# Reading a minibinder interface on an RnlA/LsoA toxin domain protein

The target is a bacterial toxin RNase RnlA/LsoA DBD domain-containing protein from Katanobacteria, possibly shown as a single domain.

Target sequence: MECIKKDSPLWMYLSEYQRGLLLDGEELCNHVSHISDNISDYSFLVFPFAKAYEGFLKQFLLDLDFIQEDEYYGDDIRIGRIMNPHYLKNNRNSLFDRMCNYKNGGEALAKRIWNVWRRGRNEVFHYFPHNFRKLTYNEALEIIKEIIEVMNLLVVKCDLDTSNPKSANLTEKVLTIK

Starting minibinder, 65 residues: SLLEEAEAIARSGEATFEELMDASRDFLRYGGLNDFEAAAMRKFRRSFRQPRSVELLRIFLRYFR

The two are predicted to dock like this:
Amino acid sequence: MECIKKDSPLWMYLSEYQRGLLLDGEELCNHVSHISDNISDYSFLVFPFAKAYEGFLKQFLLDLDFIQEDEYYGDDIRIGRIMNPHYLKNNRNSLFDRMCNYKNGGEALAKRIWNVWRRGRNEVFHYFPHNFRKLTYNEALEIIKEIIEVMNLLVVKCDLDTSNPKSANLTEKVLTIK
Amino acid sequence: SLLEEAEAIARSGEATFEELMDASRDFLRYGGLNDFEAAAMRKFRRSFRQPRSVELLRIFLRYFR
């Protein structure tokens, strides 16, 4: 797996917790590549990356003033609700619509954020007993790649501040409380 | 508590496969997992047939601290 470069803008933006999730996810993928027996469902490989993506998105949206601190500390399901273009039907400035108008090409960014969220969380970890999704190894790696790629894109495209790890301090405080 | 014991087992380098599976069940029952985390743990628990996956289980349980 082409891993995240530790001198990259993404790595510099990530909190210590988010970095740990990505390193542990890489460790899982490396261990899986060395076992000879088939695993029935490789979706567990996606989880640490999807969890890092949620934390990243919360910090990203907070830093762009699209959410407030009470939303930052709230339920992680709220991102899946507020970024869903099909769920928010009220004529208020939804976060999807605000991303669409944020920068030149904002609609493509908003759609990509949502599509990666959907693939990495909703479709992989959706609770439908009659429609349980299993992933092959390669399907899991492709979703992981998409998660890393969209995070890289957002840091660079939105010029996120990589010089001061504010997100690391906030994330550490939340993790200590939890 | 049972959750504290499960966390200690998950961090142990000496836990057996059965002990790690019991710890994962205690995380599901008592860990306050949200729907996403619970779904991930259930899918992980279903993914393994044999004890030879102990190291993967140990690594995966780190995410629920």

The target site is largely helical, with nonpolar L28, V32, F44, F47 and F125 lying among charged D24, E27, K51 and R121. An adjoining loop supplies I39 and D41. The binder meets this surface mainly through helices 3 and 4.

All structures here are model-generated, and their effects on binding are predicted rather than measured. Each variant is compared with the template, the best design so far.

## 1. F44V

F44V tightens the binder's predicted hold on the target. In binder helix 3, valine lies against target F44, just as phenylalanine did. Elsewhere, binder R62 loses a salt bridge and binder Y63 loses hydrogen bonds, so the contacts do not explain the gain. F44V enters the template.

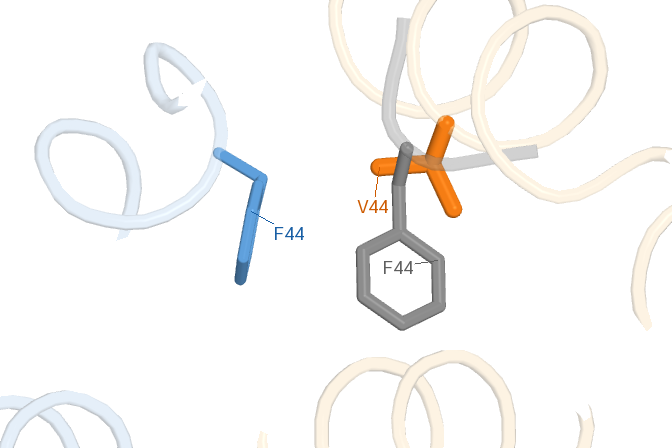
Binder F44V beside target F44, with the old side chain gray, the new one orange and target residues blue. Dashes in these pictures mark polar contacts in a single prediction; the description keeps to bonds found in a majority of the models.

## 2. E7Q

For E7Q, the prediction is essentially no change in affinity. Neither residue at this helix 1 position keeps up a contact with the target, which probably explains why removing the charge matters so little. The template stays.

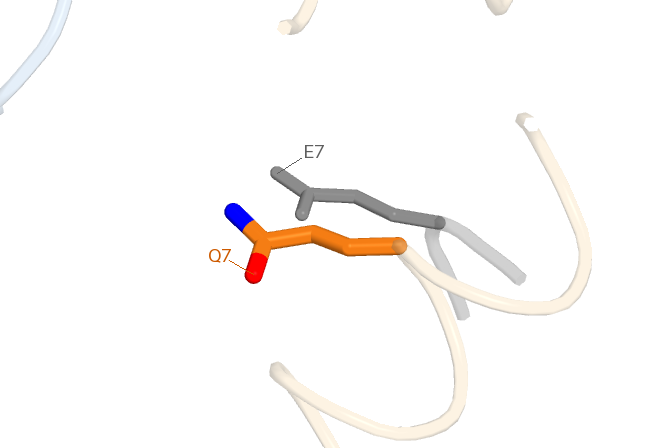
Binder E7Q, with no target residue near enough to draw.

## 3. A40G

Carrying A40G, the binder is severely impaired in predicted binding. The helix 3 alanine rests against target F47 and F125, whereas the variant cannot be placed reliably. Glycine removes that methyl group and tends to destabilize helices, and either effect could be responsible.

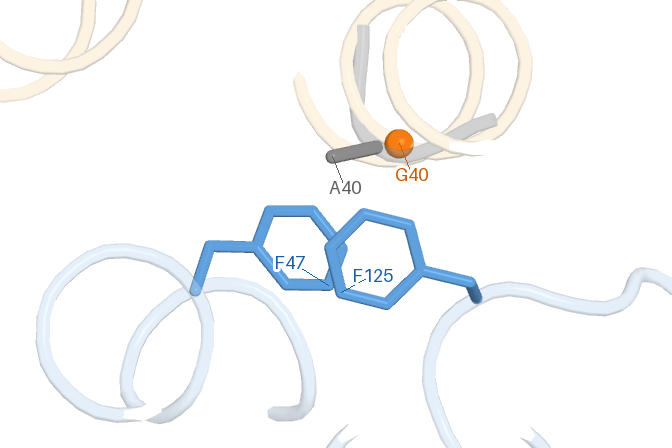
Binder A40G with target F47 and F125.

## 4. F36H

F36H leaves the modelled hold far looser. In helix 3, phenylalanine nestles among target F47, A50, R121 and F125. With histidine, no trustworthy complex emerges, suggesting that a smaller, polar ring suits these surroundings poorly.

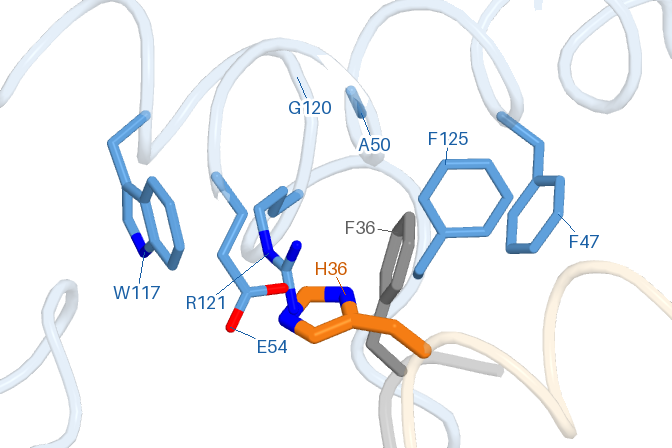
Binder F36H, overlaid on the template's pose, with target residues including F47, A50, R121 and F125.

## 5. E7Q + I59R

E7Q + I59R brings a predicted gain of affinity. Binder Q7 still has no lasting partner. In helix 4, arginine keeps isoleucine's contacts with target L28 and H31 and adds a salt bridge to target E27. Binder Y63 also regains hydrogen bonds to the backbone of target D24 and G25.

Since E7Q alone was neutral, I59R probably deserves the credit: arginine can lie along a surface and still reach an acid with its tip. Both edits are carried forward.

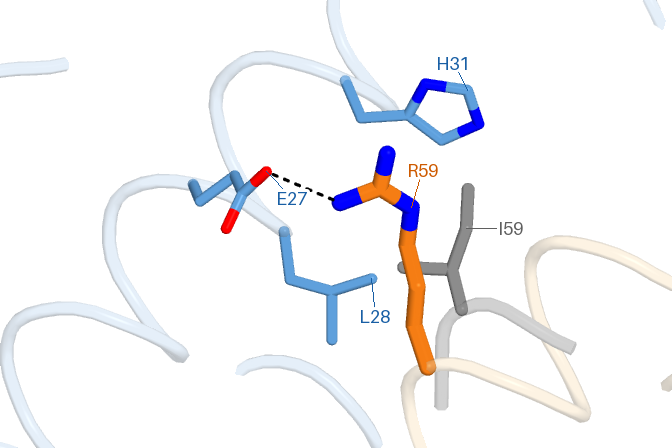
Binder I59R with target E27, L28 and H31.

## 6. V44H + R52T

With V44H + R52T, computed binding is greatly impaired. In the template, binder V44 only grazes target F44, and binder loop residue R52 brushes target D37 and N38. The variant has no dependable placement. Polarity beside an aromatic ring or loss of charge near an acid could hurt, but the edits cannot be separated.

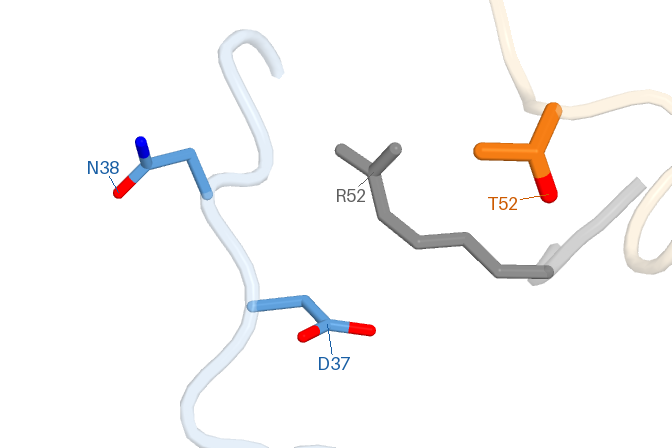
Binder R52T, overlaid on the template's pose, with target D37 and N38.

## 7. R46N

R46N greatly loosens the predicted hold. The helix 3 arginine lies against target F132, while asparagine makes no persistent target contact. It may be too short to reach the ring, and it also favors helices less.

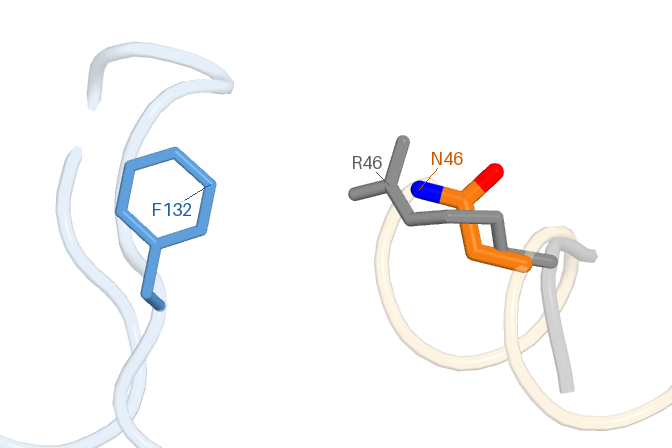
Binder R46N with target F132.

## 8. K43N

The predicted outcome of K43N is a loss of affinity. This helix 3 lysine forms a salt bridge with target D41, hydrogen-bonds to target S43 and the R133 backbone, and leans on target F125. Asparagine manages only hydrogen bonds to D41 and S43. New helix 4 contacts apparently cannot replace lysine's charge and reach.

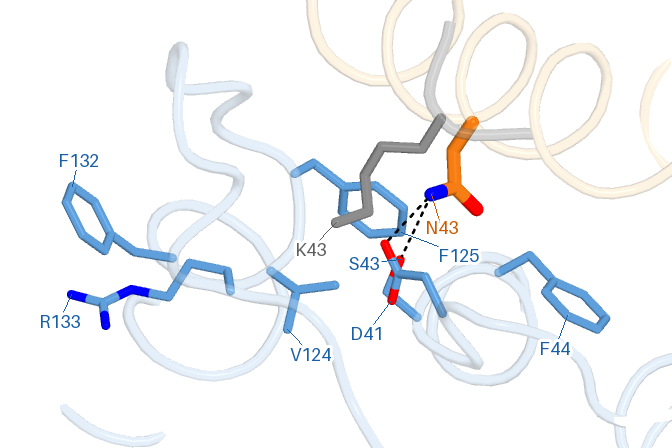
Binder K43N with target residues including D41, S43, F125 and R133.

## 9. F64L

Carrying F64L, the binder is expected to bind much more weakly. Phenylalanine, in the binder's terminal loop, meets target F47, but the leucine variant's position is uncertain. Leucine is also hydrophobic, so the ring's size or flat shape probably matters.

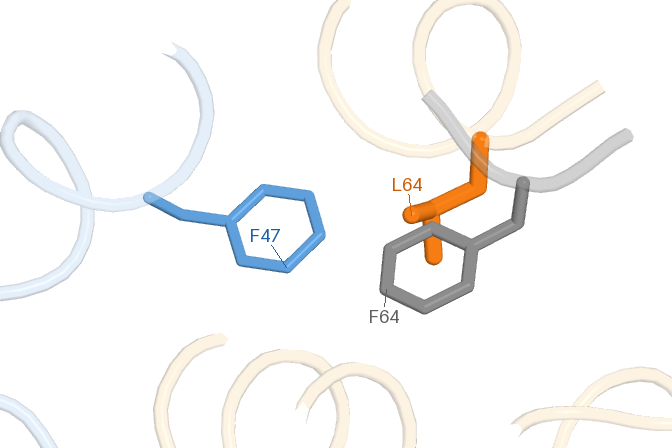
Binder F64L with target F47.

## 10. R59K

R59K makes the modelled hold much looser. Arginine pairs with target E27 and lies along target L28 and H31, while lysine yields no credible arrangement. Positive charge alone therefore seems insufficient, and arginine's longer reach and flat, hydrogen-bonding tip may be what counts.

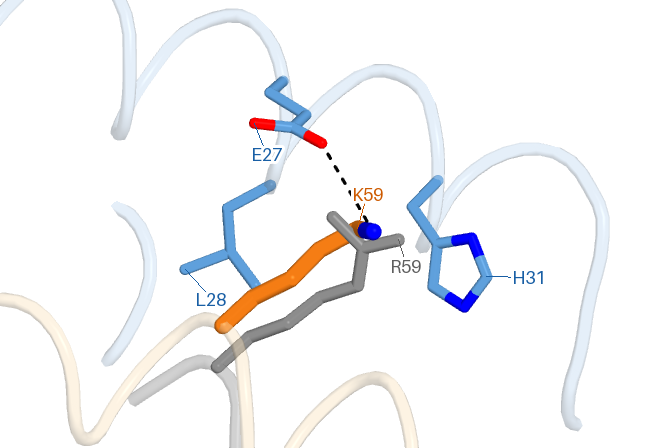
Binder R59K with target E27, L28 and H31.

## 11. F36Y

F36Y gives a large predicted loss of affinity. The phenylalanine contacts with target F47, A50, R121 and F125 give way to an unreliable model. Tyrosine adds only a hydroxyl, so this result and F36H together suggest a snug pocket that tolerates polar atoms poorly.

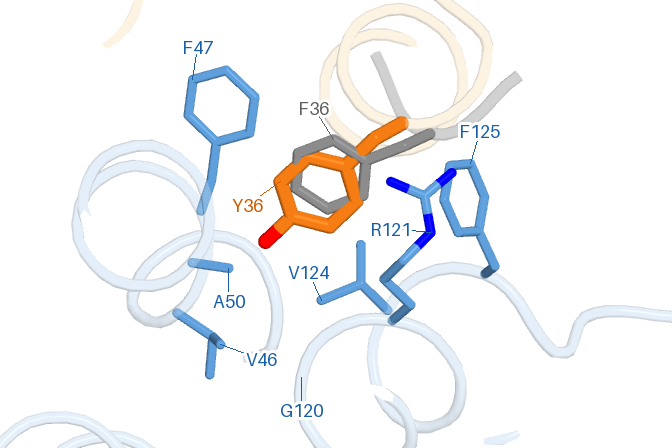
Binder F36Y with target residues including F47, A50, R121 and F125.

## 12. Y63L

With Y63L, the binder is improved in predicted binding. In helix 4, leucine retains contact with target D24, F47 and P48, giving up target L21 and the hydrogen bonds to the D24 and G25 backbone. Meanwhile, binder L56 gains contact with target H31 and V32, and binder S53 hydrogen-bonds to target D37. The smaller side chain may let the helix settle better. Y63L joins the template.

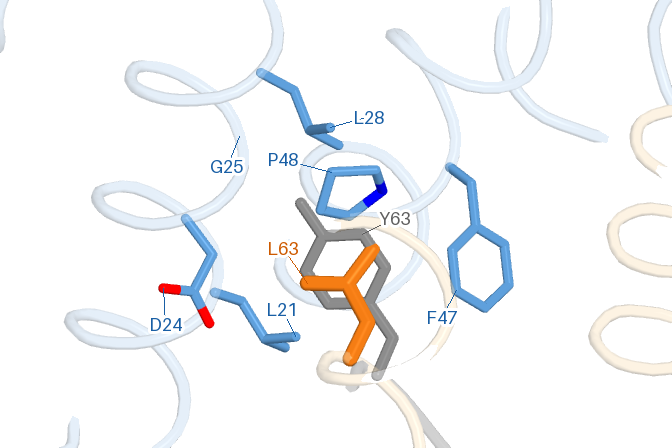
Binder Y63L with target residues including D24, G25, F47 and P48.

## 13. L56K + L63V

L56K + L63V leaves the computed hold far weaker, with no convincing docked structure. Of these helix 4 leucines, L56 covers target H31, V32 and I35, and L63 touches target D24, F47 and P48. One edit adds charge and the other shortens a side chain, but this variant cannot apportion the blame.

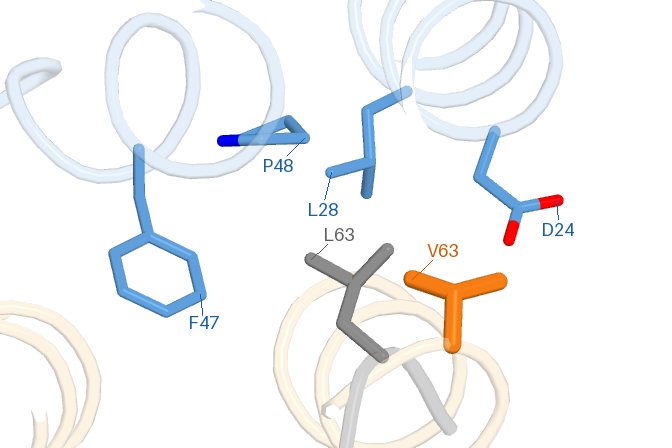
Binder L63V, overlaid on the template's pose, with target D24, L28, F47 and P48.

## 14. L56K

For L56K alone, the prediction is a steep loss of affinity, again without a reliable complex. Lysine probably brings an unwelcome charge to the largely nonpolar patch of target H31, V32 and I35. This edit suffices to explain the previous result, leaving the effect of L63V unknown.

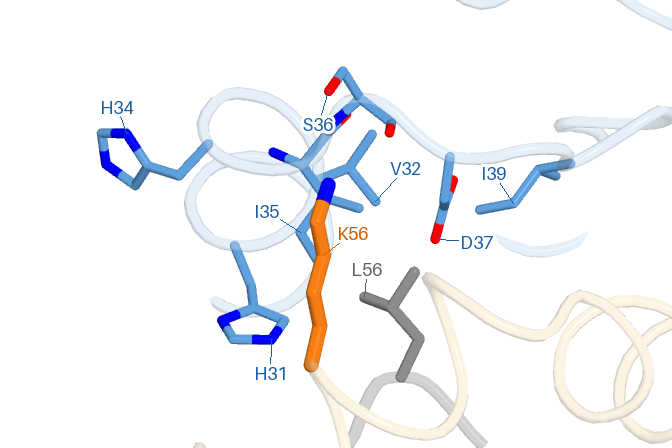
Binder L56K, overlaid on the template's pose, with target residues including H31, V32 and I35.

## 15. S47R + Q50L

Carrying S47R + Q50L, the binder is badly impaired in modelled binding and cannot be positioned with certainty. Binder S47, in helix 3, skims the target loop from N38 to D41, while binder loop residue Q50 has no regular partner. Arginine might crowd the target loop, though neither edit is isolated.

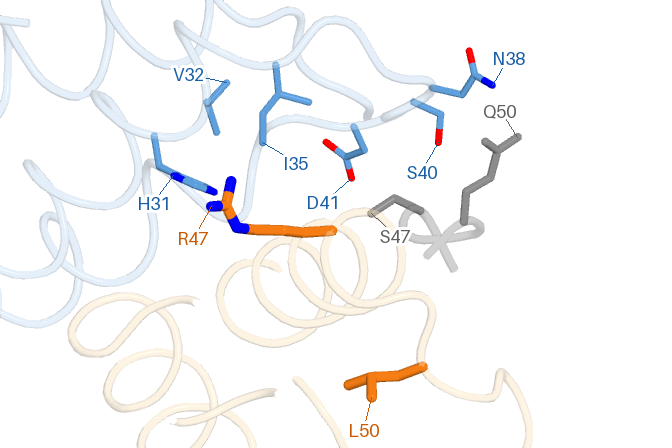
Binder S47R + Q50L, overlaid on the template's pose, with target residues including N38, S40 and D41.

## 16. F17L

F17L leaves the predicted hold about as it was. Neither side chain at this helix 2 position engages the target consistently, and small shifts in the helix 4 contacts apparently matter little. The template keeps F17.

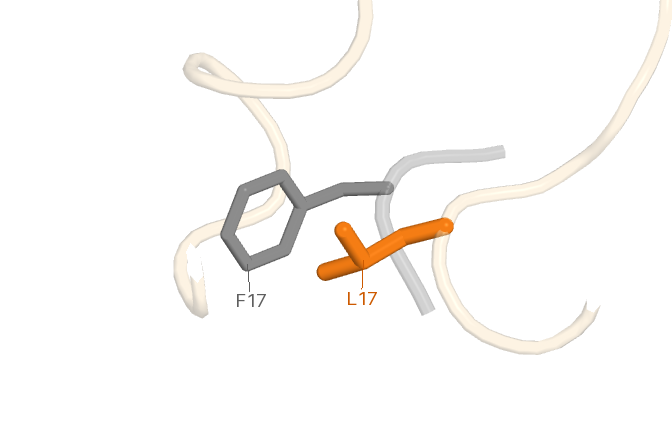
Binder F17L, with no target residue close enough to show.

## 17. S47A

S47A yields a predicted gain of affinity. Alanine sits against target D41, which serine scarcely reached, and its preference for helices may help. Binder F27 and F64 gain contact with target I177, and binder E37 with target L175. Binder E37 also loses its salt bridge to target K51, and binder S53 its hydrogen bond to target D37, so the benefit may not be purely local. S47A is kept.

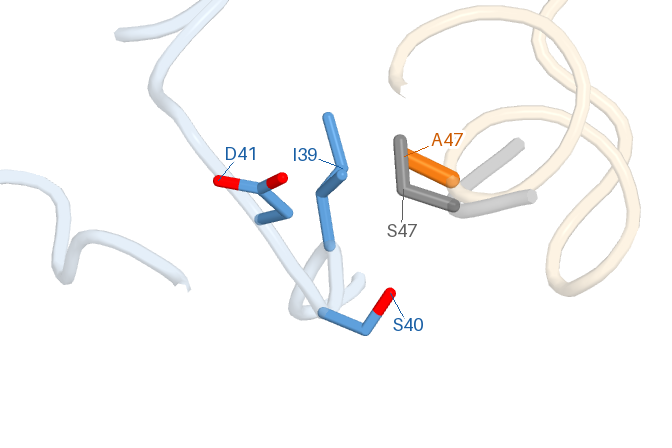
Binder S47A with target I39, S40 and D41.

## The resulting design

The best design combines E7Q + F44V + S47A + I59R + Y63L. Its predicted binding is far better than that of the start, and its interface is modelled with confidence.

Final sequence: SLLEEAQAIARSGEATFEELMDASRDFLRYGGLNDFEAAAMRKVRRAFRQPRSVELLRRFLRLFR

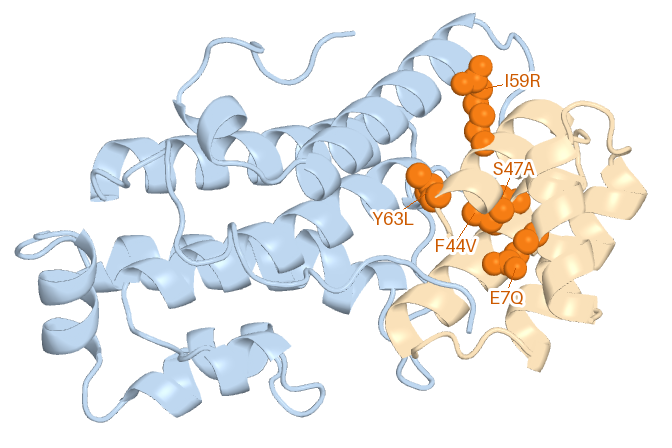
The final complex, with the target pale blue, the binder pale orange and side chains that differ from the start as orange spheres.

## What this target wants

The predictions favor close nonpolar packing around target F47 and F125, supplied by phenylalanine at binder positions 36 and 64 and alanine at 40. They also favor leucine at binder 56, against target V32 and I35, and modest nonpolar side chains elsewhere on the binder: valine at 44, alanine at 47 and leucine at 63.

Around this core, they favor specific long, basic residues: binder K43 for target D41, binder R59 for target E27, and binder R46, which meets target F132 in an earlier template. The final model also has binder R65 making backbone hydrogen bonds with target L175 to I177, although no variant tests these.

On the binder, the predictions argue against polar rings at 36, glycine at 40, asparagine at 43 or 46, lysine at 56 or 59, and leucine at 64. At this site, even a chemically similar replacement can carry a large predicted cost.